The target is the ribonuclease P protein component from Hyphomicrobiales: MAMVSEPQDFARKLRRQATKPEDILWELVRNRRINGLKFRRQAPLLAYTVDFLCFERKLAIEIDGNQHLADRDYDAARSVEIESHGFVLIRFRNEEVLNDRDAVVAKIRAAAEAI

The starting antibody Fv, numbered sequentially along each chain: VH: EVQLVQSGAEVKKPGASVKVSCKASGYTFTMAFIYWVRQAPGQGLEWIGEIDPQEGDTNFNEKFKSRATLTVDTSTSTAYLELSSLRSEDTAVYYCARILMETYWGQGTLVTVSS VL: DIQMTQSPSSLSASVGDRVTITCKASQNVRSNVAWFQQKPGKAPKGLIYSAKNLSSGVPSRFSGSGSGTDFTLTISSLQPEDFATYYCQQTYDPPLTFGQGTKVEIK

Backbone model:
Amino acid sequence: MAMVSEPQDFARKLRRQATKPEDILWELVRNRRINGLKFRRQAPLLAYTVDFLCFERKLAIEIDGNQHLADRDYDAARSVEIESHGFVLIRFRNEEVLNDRDAVVAKIRAAAEAI
Amino acid sequence: EVQLVQSGAEVKKPGASVKVSCKASGYTFTMAFIYWVRQAPGQGLEWIGEIDPQEGDTNFNEKFKSRATLTVDTSTSTAYLELSSLRSEDTAVYYCARILMETYWGQGTLVTVSS
Amino acid sequence: DIQMTQSPSSLSASVGDRVTITCKASQNVRSNVAWFQQKPGKAPKGLIYSAKNLSSGVPSRFSGSGSGTDFTLTISSLQPEDFATYYCQQTYDPPLTFGQGTKVEIK
């Protein structure tokens, strides 16, 4: 007795798929979950806002979206300025965050430990 | 000038509650955890718990978890510790501290519990 | 919970001496150790963060070293104002536990 309500199942799948990569990444780093460090989401850094920031380790994290593709020169200049102030900038694609959370955590942890 | 200014000394009877305030200034309040420490007379430092003002995440020393409540008011940049069901062994100086890279401490609040 | 064990519990030294205080974590805390100075009747004062970084306004005679489980605070040339109790703290995993303290007395 199952399966006839496919439109309802589809709607549930769509709602699950609406979970944003930003919210997933926040769940991985919040509340000292990575090496006891404080991450802040949507953090000001110089003249910019970064998706996540660990100020203690000068580690900035970005999840690349389509808006970054529209202004490559701005994104490149932004990255150069952030890095020129001693920050490490890590970028993830949406599908990395959605599909390979262990690798995301491992990369963040390795970056935090290299500092 | 990072400053943490705490509320004044309190005298309480066993079974009462106390609420200590900690007003922060000189930095963006949501950048760092605020944590609480107590020091009984002649004793060392005992960590009670912490709160992330950005989203209200908390961590507690299990010893206090059932009796301690941590809150923040971001509009006034103030953190609060409430400790309930007070006992004479809760007599101590209570400190707030802000940890980001460096740690800054409040001046302490003496809470005396006596019948 | 991560335990932080300081040694010695107390020491006496002369002005000008090199003083070392050690702190051992019961598990790997990376570089997430802070050091504090506390004088009688006063709040603790931050000396070192992230194992080796000197806090603002702290004299350069103070230094920190170590990673993993073994950490050291060094005072290269003890001054009379350094009479105090010193604490380490791990900041890696809550509860963010302190060592028991080391009381430094000036001869």

All structures and binding outcomes here are computed predictions, and none has been measured.

## Candidate 1

Heavy-chain N59 hydrogen-bonds to target N31, and light-chain S50 to target E56 and R57. Does N59→R + S50→Y help, hurt or leave binding alone?

It is predicted to hurt, so the starting design remains the baseline. No reliable pose emerges. Both replacements are bulkier and may disrupt short hydrogen bonds.

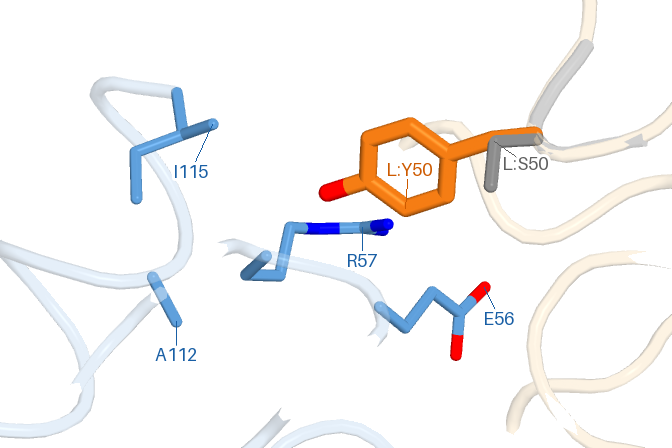
Light-chain S50→Y overlaid on the baseline pose near target E56 and R57, with the old side chain gray, the new orange and the target blue. Here and below, any dashes link polar atoms that lie close in one sampled model; the text counts only contacts that most of the models share.

## Candidate 2

Light-chain N32 hydrogen-bonds to target R57 and the N35 backbone, while light-chain L96 grazes target R32. Is N32→G + L96→V the better binder?

No, it is predicted worse and is dropped. Its placement is uncertain, but glycine has no side chain to make those bonds, a plausible cost.

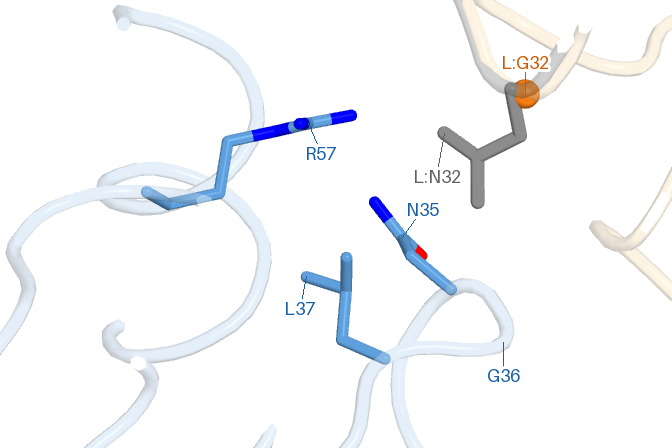
Light-chain N32→G overlaid on the baseline pose near target N35 and R57.

## Candidate 3

Heavy-chain L100 rests against target F55. Light-chain Y92 lies against target N35 and shares a backbone hydrogen bond with G36. Does L100→K + Y92→W favor or disfavor binding?

It disfavors predicted binding, and the baseline stands. With no dependable pose, the suspects are a charge beside a hydrophobic ring and an oversized tryptophan.

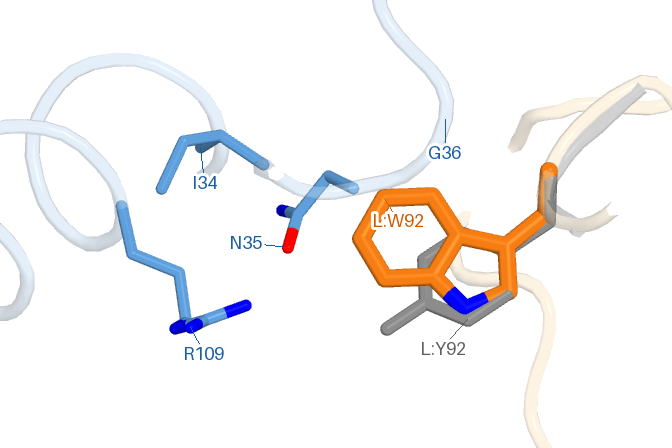
Light-chain Y92→W overlaid on the baseline pose near target N35 and G36.

## Candidate 4

Heavy-chain D57 touches target N31 and forms a salt bridge with target R30. Light-chain R30 forms another with target E113. How is binding affected by D57→N + R30→S?

Negatively, in the prediction, so neither is kept. The pose is unresolved. Two charge pairs are removed together, though they need not matter equally.

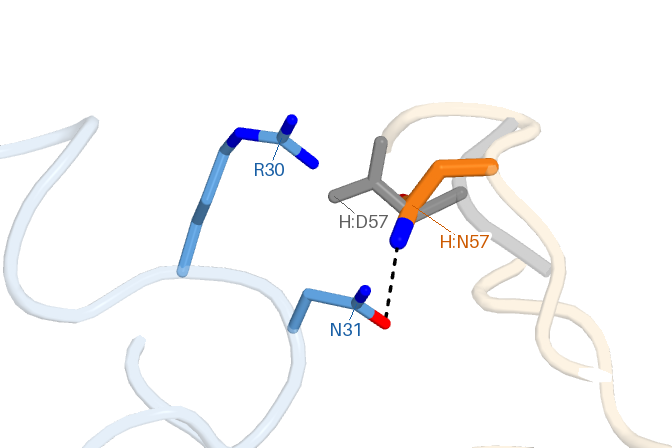
Heavy-chain D57→N beside target R30 and N31.

## Candidate 5

Light-chain R30 pairs with target E113, and light-chain Y92 contacts target N35 and G36. Is R30→E + Y92→N a weaker or stronger partner?

Weaker, the model suggests, leaving the baseline in place. No convincing complex forms. Glutamate probably repels E113, and asparagine offers less packing surface than tyrosine.

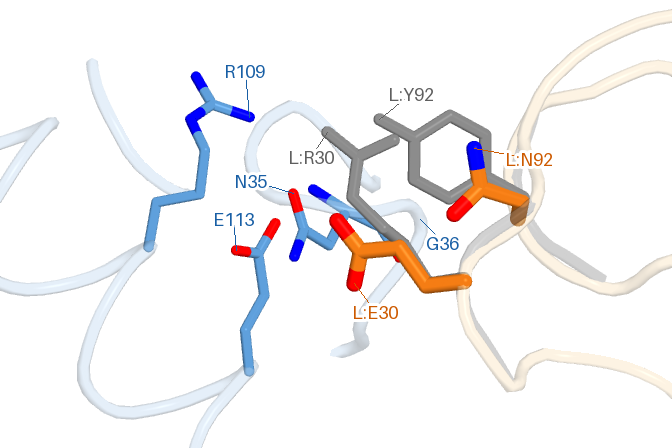
Light-chain R30→E + Y92→N overlaid on the baseline pose near target N35, G36 and E113.

## Candidate 6

Heavy-chain L100 meets target F55, and light-chain Y92 meets target N35 and G36. Is L100→I + Y92→L helpful, harmful or neutral?

Harmful, by prediction, and it is set aside without a trustworthy pose. Both replacements are hydrophobic, so shape or the lost tyrosine hydroxyl may be responsible.

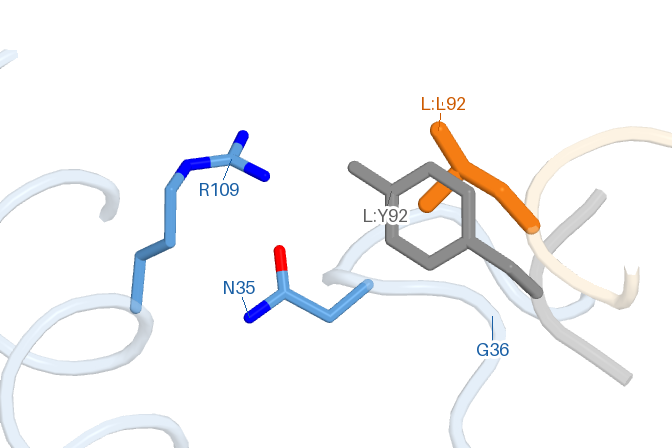
Light-chain Y92→L beside target N35 and G36.

## Candidate 7

Heavy-chain L100 contacts target F55, while light-chain N32 bonds to target N35 and R57. Does L100→K + N32→Q make a better binder?

No, it is predicted worse and is discarded. Its docking is uncertain. Glutamine preserves the amide, and L100→K has now lost with two different partners, making lysine the likelier problem.

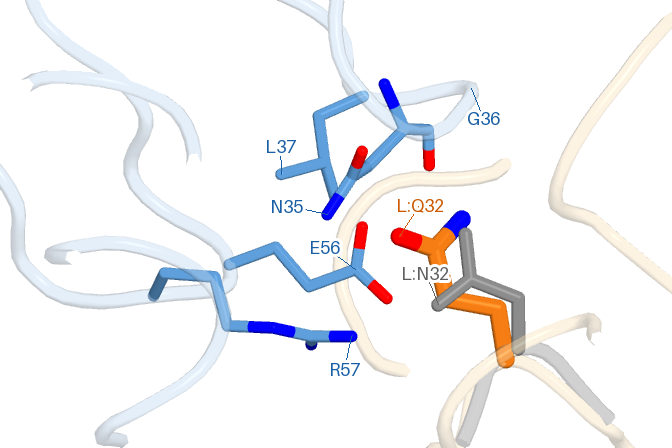
Light-chain N32→Q overlaid on the baseline pose near target N35 and R57.

## Candidate 8

Light-chain Y92 sits against target N35 and G36, and light-chain L96 brushes target R32. Does Y92→L + L96→I work for or against binding?

Against, as computed, so the baseline holds. No clear pose results. Y92→L also appeared in candidate 6, suggesting that leucine cannot stand in for tyrosine here.

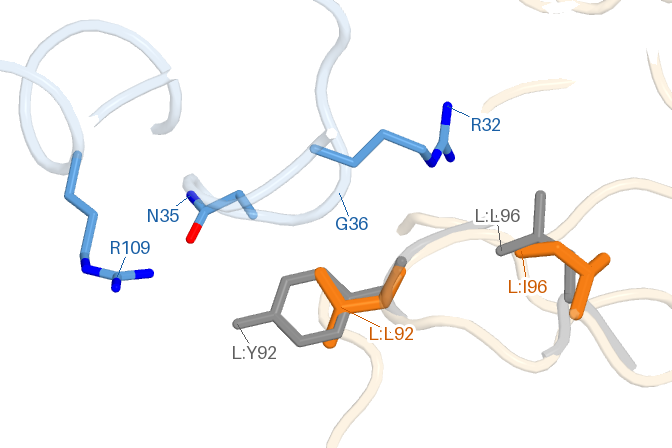
Light-chain Y92→L + L96→I beside target R32, N35 and G36.

## Candidate 9

Heavy-chain D52 forms a salt bridge with target K38, and light-chain L96 just reaches target R32. What does D52→Y + L96→Y do to binding?

It lowers predicted binding and is rejected. The model cannot place it reliably. Losing an acid and adding two rings probably suits this basic patch poorly.

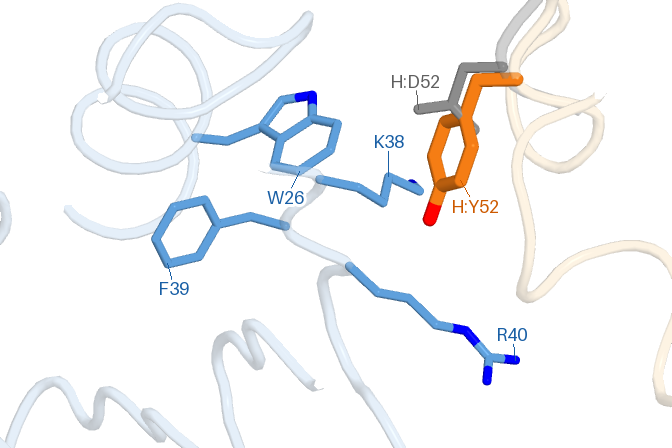
Heavy-chain D52→Y overlaid on the baseline pose near target K38 and R40.

## Candidate 10

Heavy-chain I99 makes glancing contact with target R32, and light-chain N32 bonds to target N35 and R57. Is I99→D + N32→Q a weaker or stronger partner?

Much stronger, the model predicts, and it becomes the baseline. D99 forms salt bridges with target R32 and K38. Q32 keeps the bond to the N35 backbone and trades R57 for packing against target L37.

Nearby, heavy-chain D52 switches its salt bridge from target K38 to R40, which also gains contacts from heavy-chain T30 and F33. F33 leaves target N31, and heavy-chain E55 loses its hydrogen bond to target W26. An acid between two positive side chains is the likely source of the gain, though this pair does not isolate it.

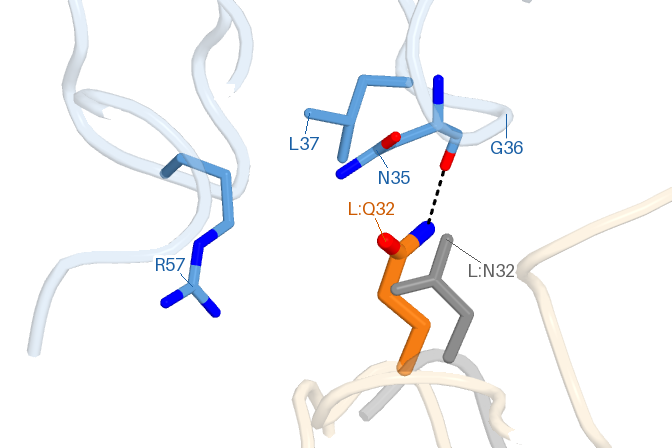
Light-chain N32→Q beside target N35, L37 and R57.

## Candidate 11

Heavy-chain D57 pairs with target R30 and touches N31, while light-chain R30 pairs with target E113. Does D57→G + R30→K help, hurt or change nothing?

It is predicted to help, and this becomes the baseline. K30 keeps the E113 salt bridge. G57 only skims N31, but heavy-chain E55 takes over pairing with target R30, which may make the aspartate dispensable.

Heavy-chain Q54 gains packing against target R40, light-chain S50 regains its bond to target R57, and light-chain L96 eases away from target R32. Neither substitution can be credited alone.

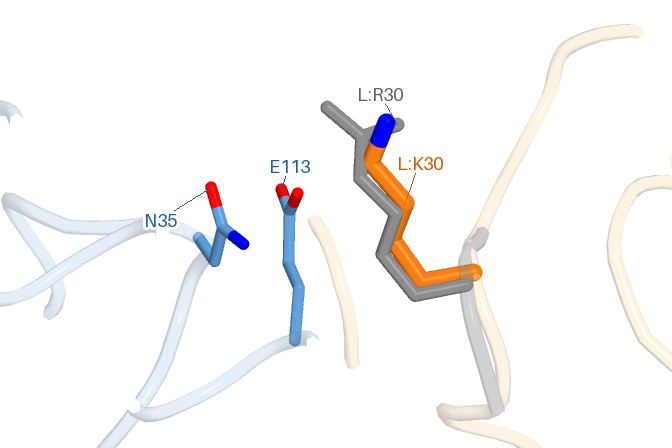
Light-chain R30→K beside target N35 and E113.

## Candidate 12

Heavy-chain M101 lies against target F55 and E56, and light-chain L96 grazes target R32. Is M101→W + L96→V the better binder?

No, it is predicted far worse and is dropped. No credible pose is found. Rigid tryptophan may not fit where flexible methionine does, although L96→V could contribute.

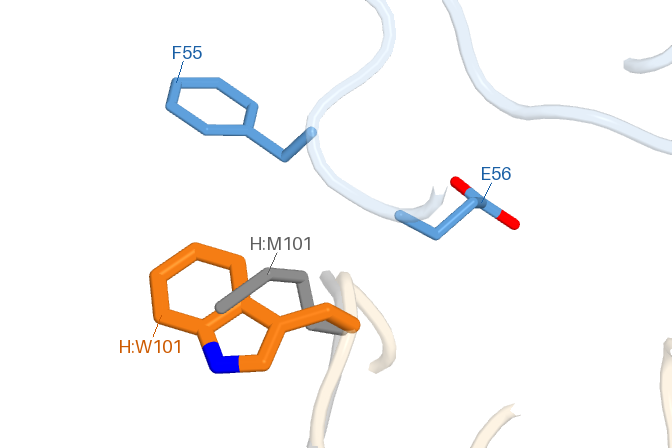
Heavy-chain M101→W overlaid on the baseline pose near target F55 and E56.

## Candidate 13

Heavy-chain T30 bonds through its backbone to target R40, and heavy-chain F33 packs against target R32, K38 and R40. Does T30→A + F33→V favor or disfavor binding?

It strongly disfavors modelled binding and is not kept. The pose is doubtful. Alanine retains the backbone, so suspicion falls on losing a ring that supports three long, basic side chains.

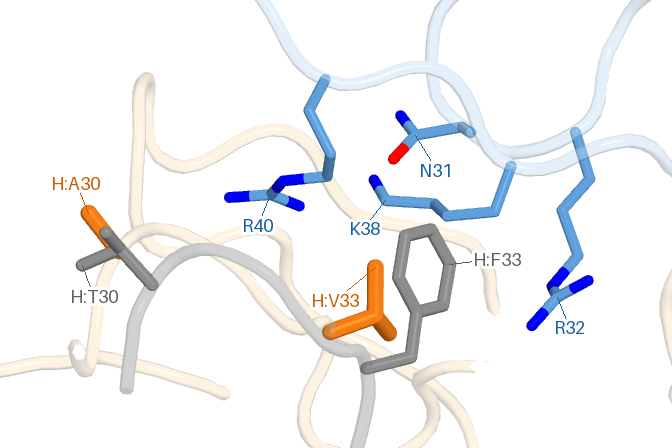
Heavy-chain T30→A + F33→V beside target R32, K38 and R40.

## Candidate 14

Heavy-chain L100 touches target F55 and bonds through its backbone to K38, while light-chain K30 pairs with target E113. How is binding affected by L100→F + K30→R?

Very negatively, by prediction, so the baseline stays. No firm pose emerges. Arginine served at light-chain 30 in earlier baselines, making crowding by phenylalanine the likelier cause.

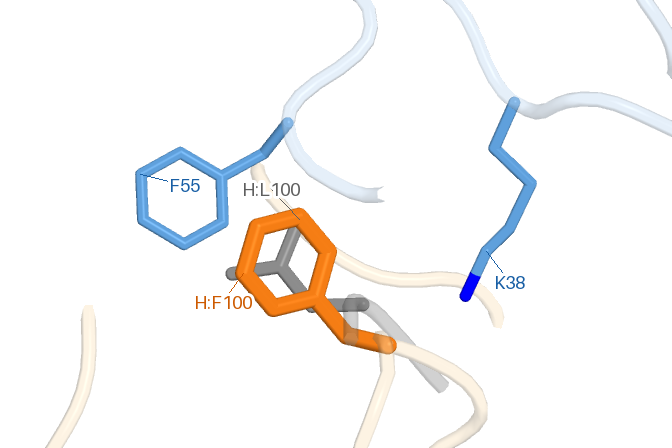
Heavy-chain L100→F beside target K38 and F55.

## Candidate 15

Heavy-chain F33 supports target R32, K38 and R40, and light-chain T91 lightly touches target R32 and G36. Is F33→N + T91→A a weaker or stronger partner?

Far weaker, the model indicates, and it is discarded. Its placement is unsettled, but a small amide probably cannot replace the broad face of the ring.

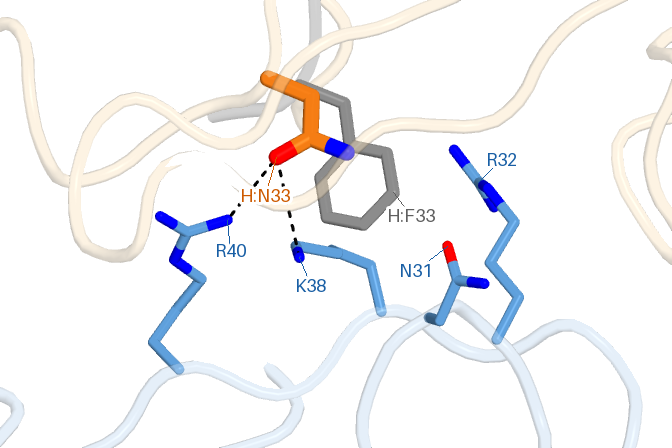
Heavy-chain F33→N beside target R32, K38 and R40.

## Candidate 16

Light-chain S50 bonds to target R57, and light-chain Y92 contacts target N35 and G36. Is S50→Y + Y92→I helpful, harmful or neutral?

Very harmful, as computed, leaving the baseline unchanged. No reliable complex appears. Tyrosine may crowd position 50, while isoleucine may pack poorly at 92.

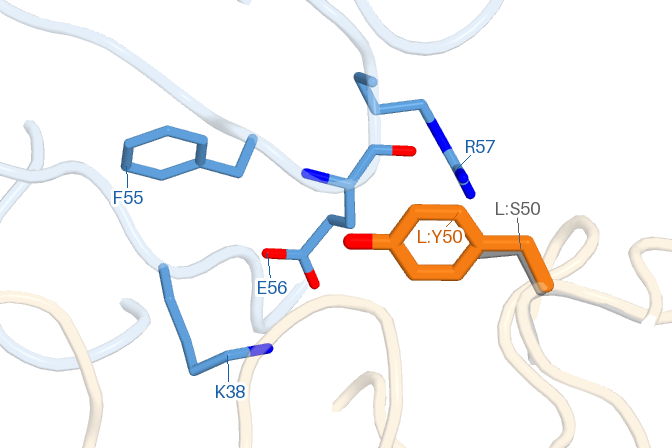
Light-chain S50→Y overlaid on the baseline pose near target E56 and R57.

## Candidate 17

Heavy-chain F33 meets target R32, K38 and R40, and heavy-chain L100 meets target K38 and F55. Does F33→Y + L100→F make a better binder?

No, it is predicted far worse and is rejected without a convincing pose. L100→F also featured in candidate 14, so the added hydroxyl at 33 is not necessarily to blame.

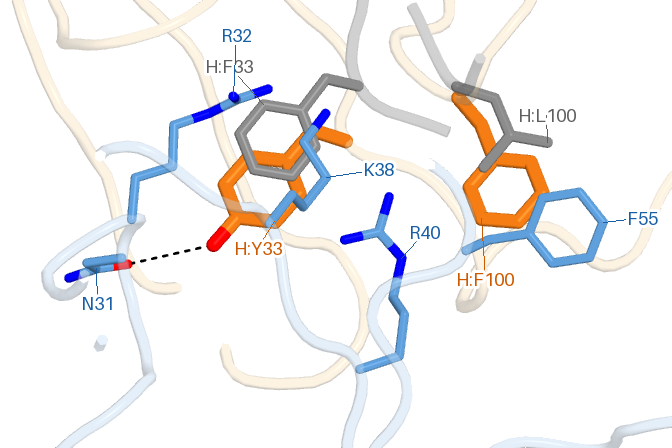
Heavy-chain F33→Y + L100→F beside target R32, K38, R40 and F55.

## Candidate 18

Heavy-chain G57 skims target N31, while light-chain Q32 bonds to the target N35 backbone and packs against L37. Does G57→D + Q32→N favor or disfavor binding?

It does neither appreciably in the prediction, so the baseline is retained. D57 reclaims target R30 from heavy-chain E55, and N32 again bonds to target R57 as well as N35. Light-chain T91 and L96 gain contacts with target R32, while heavy-chain F33 loses its own and light-chain Y92 loses its bond to G36.

These exchanges apparently balance. This variant differs from the start only by heavy-chain I99→D + light-chain R30→K, so those two suffice for about the same predicted gain.

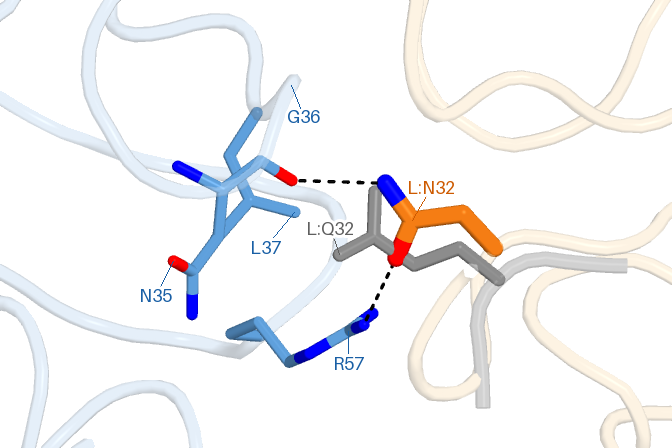
Light-chain Q32→N beside target N35, L37 and R57.

## What the predictions favor

The best design overall is candidate 11, predicted to bind far better than the start. It carries heavy-chain D57→G + I99→D and light-chain R30→K + N32→Q.

Its sequence is: VH: EVQLVQSGAEVKKPGASVKVSCKASGYTFTMAFIYWVRQAPGQGLEWIGEIDPQEGGTNFNEKFKSRATLTVDTSTSTAYLELSSLRSEDTAVYYCARDLMETYWGQGTLVTVSS VL: DIQMTQSPSSLSASVGDRVTITCKASQNVKSQVAWFQQKPGKAPKGLIYSAKNLSSGVPSRFSGSGSGTDFTLTISSLQPEDFATYYCQQTYDPPLTFGQGTKVEIK

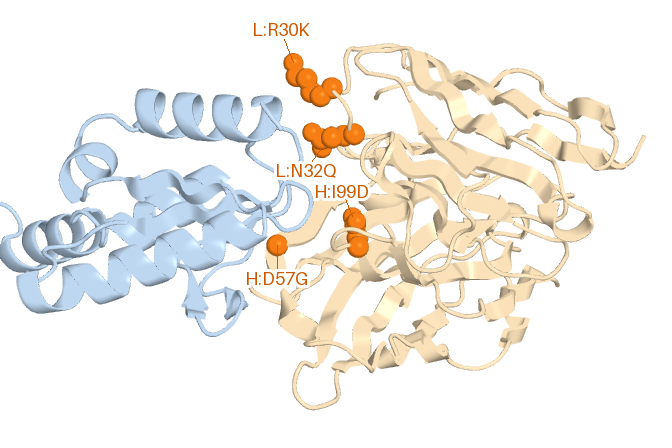
The final complex, with the target pale blue, the binder pale orange and the substituted side chains as orange spheres.

The predictions favor acids facing the target's basic loops: heavy-chain D99 at target R32 and K38, E50 at R32, D52 at R40, and either E55 or D57 at target R30. Target E113 calls for the opposite charge at light-chain 30, lysine in the best design.

Packing comes from the heavy-chain F33 ring among the basic side chains, heavy-chain L100 and M101 against target F55, and light-chain Y92 against target N35. Modest polar side chains supply hydrogen bonds at heavy-chain 54 and 59 and light-chain 50, with an amide, asparagine or glutamine, at light-chain 32.

The predictions argue against replacing heavy-chain F33, heavy-chain L100 or light-chain Y92, removing the charge at heavy-chain 52 or light-chain 30, and adding bulk at heavy-chain 101 or light-chain 50. Because every substitution came in a pair, these cautions about individual positions remain inferences.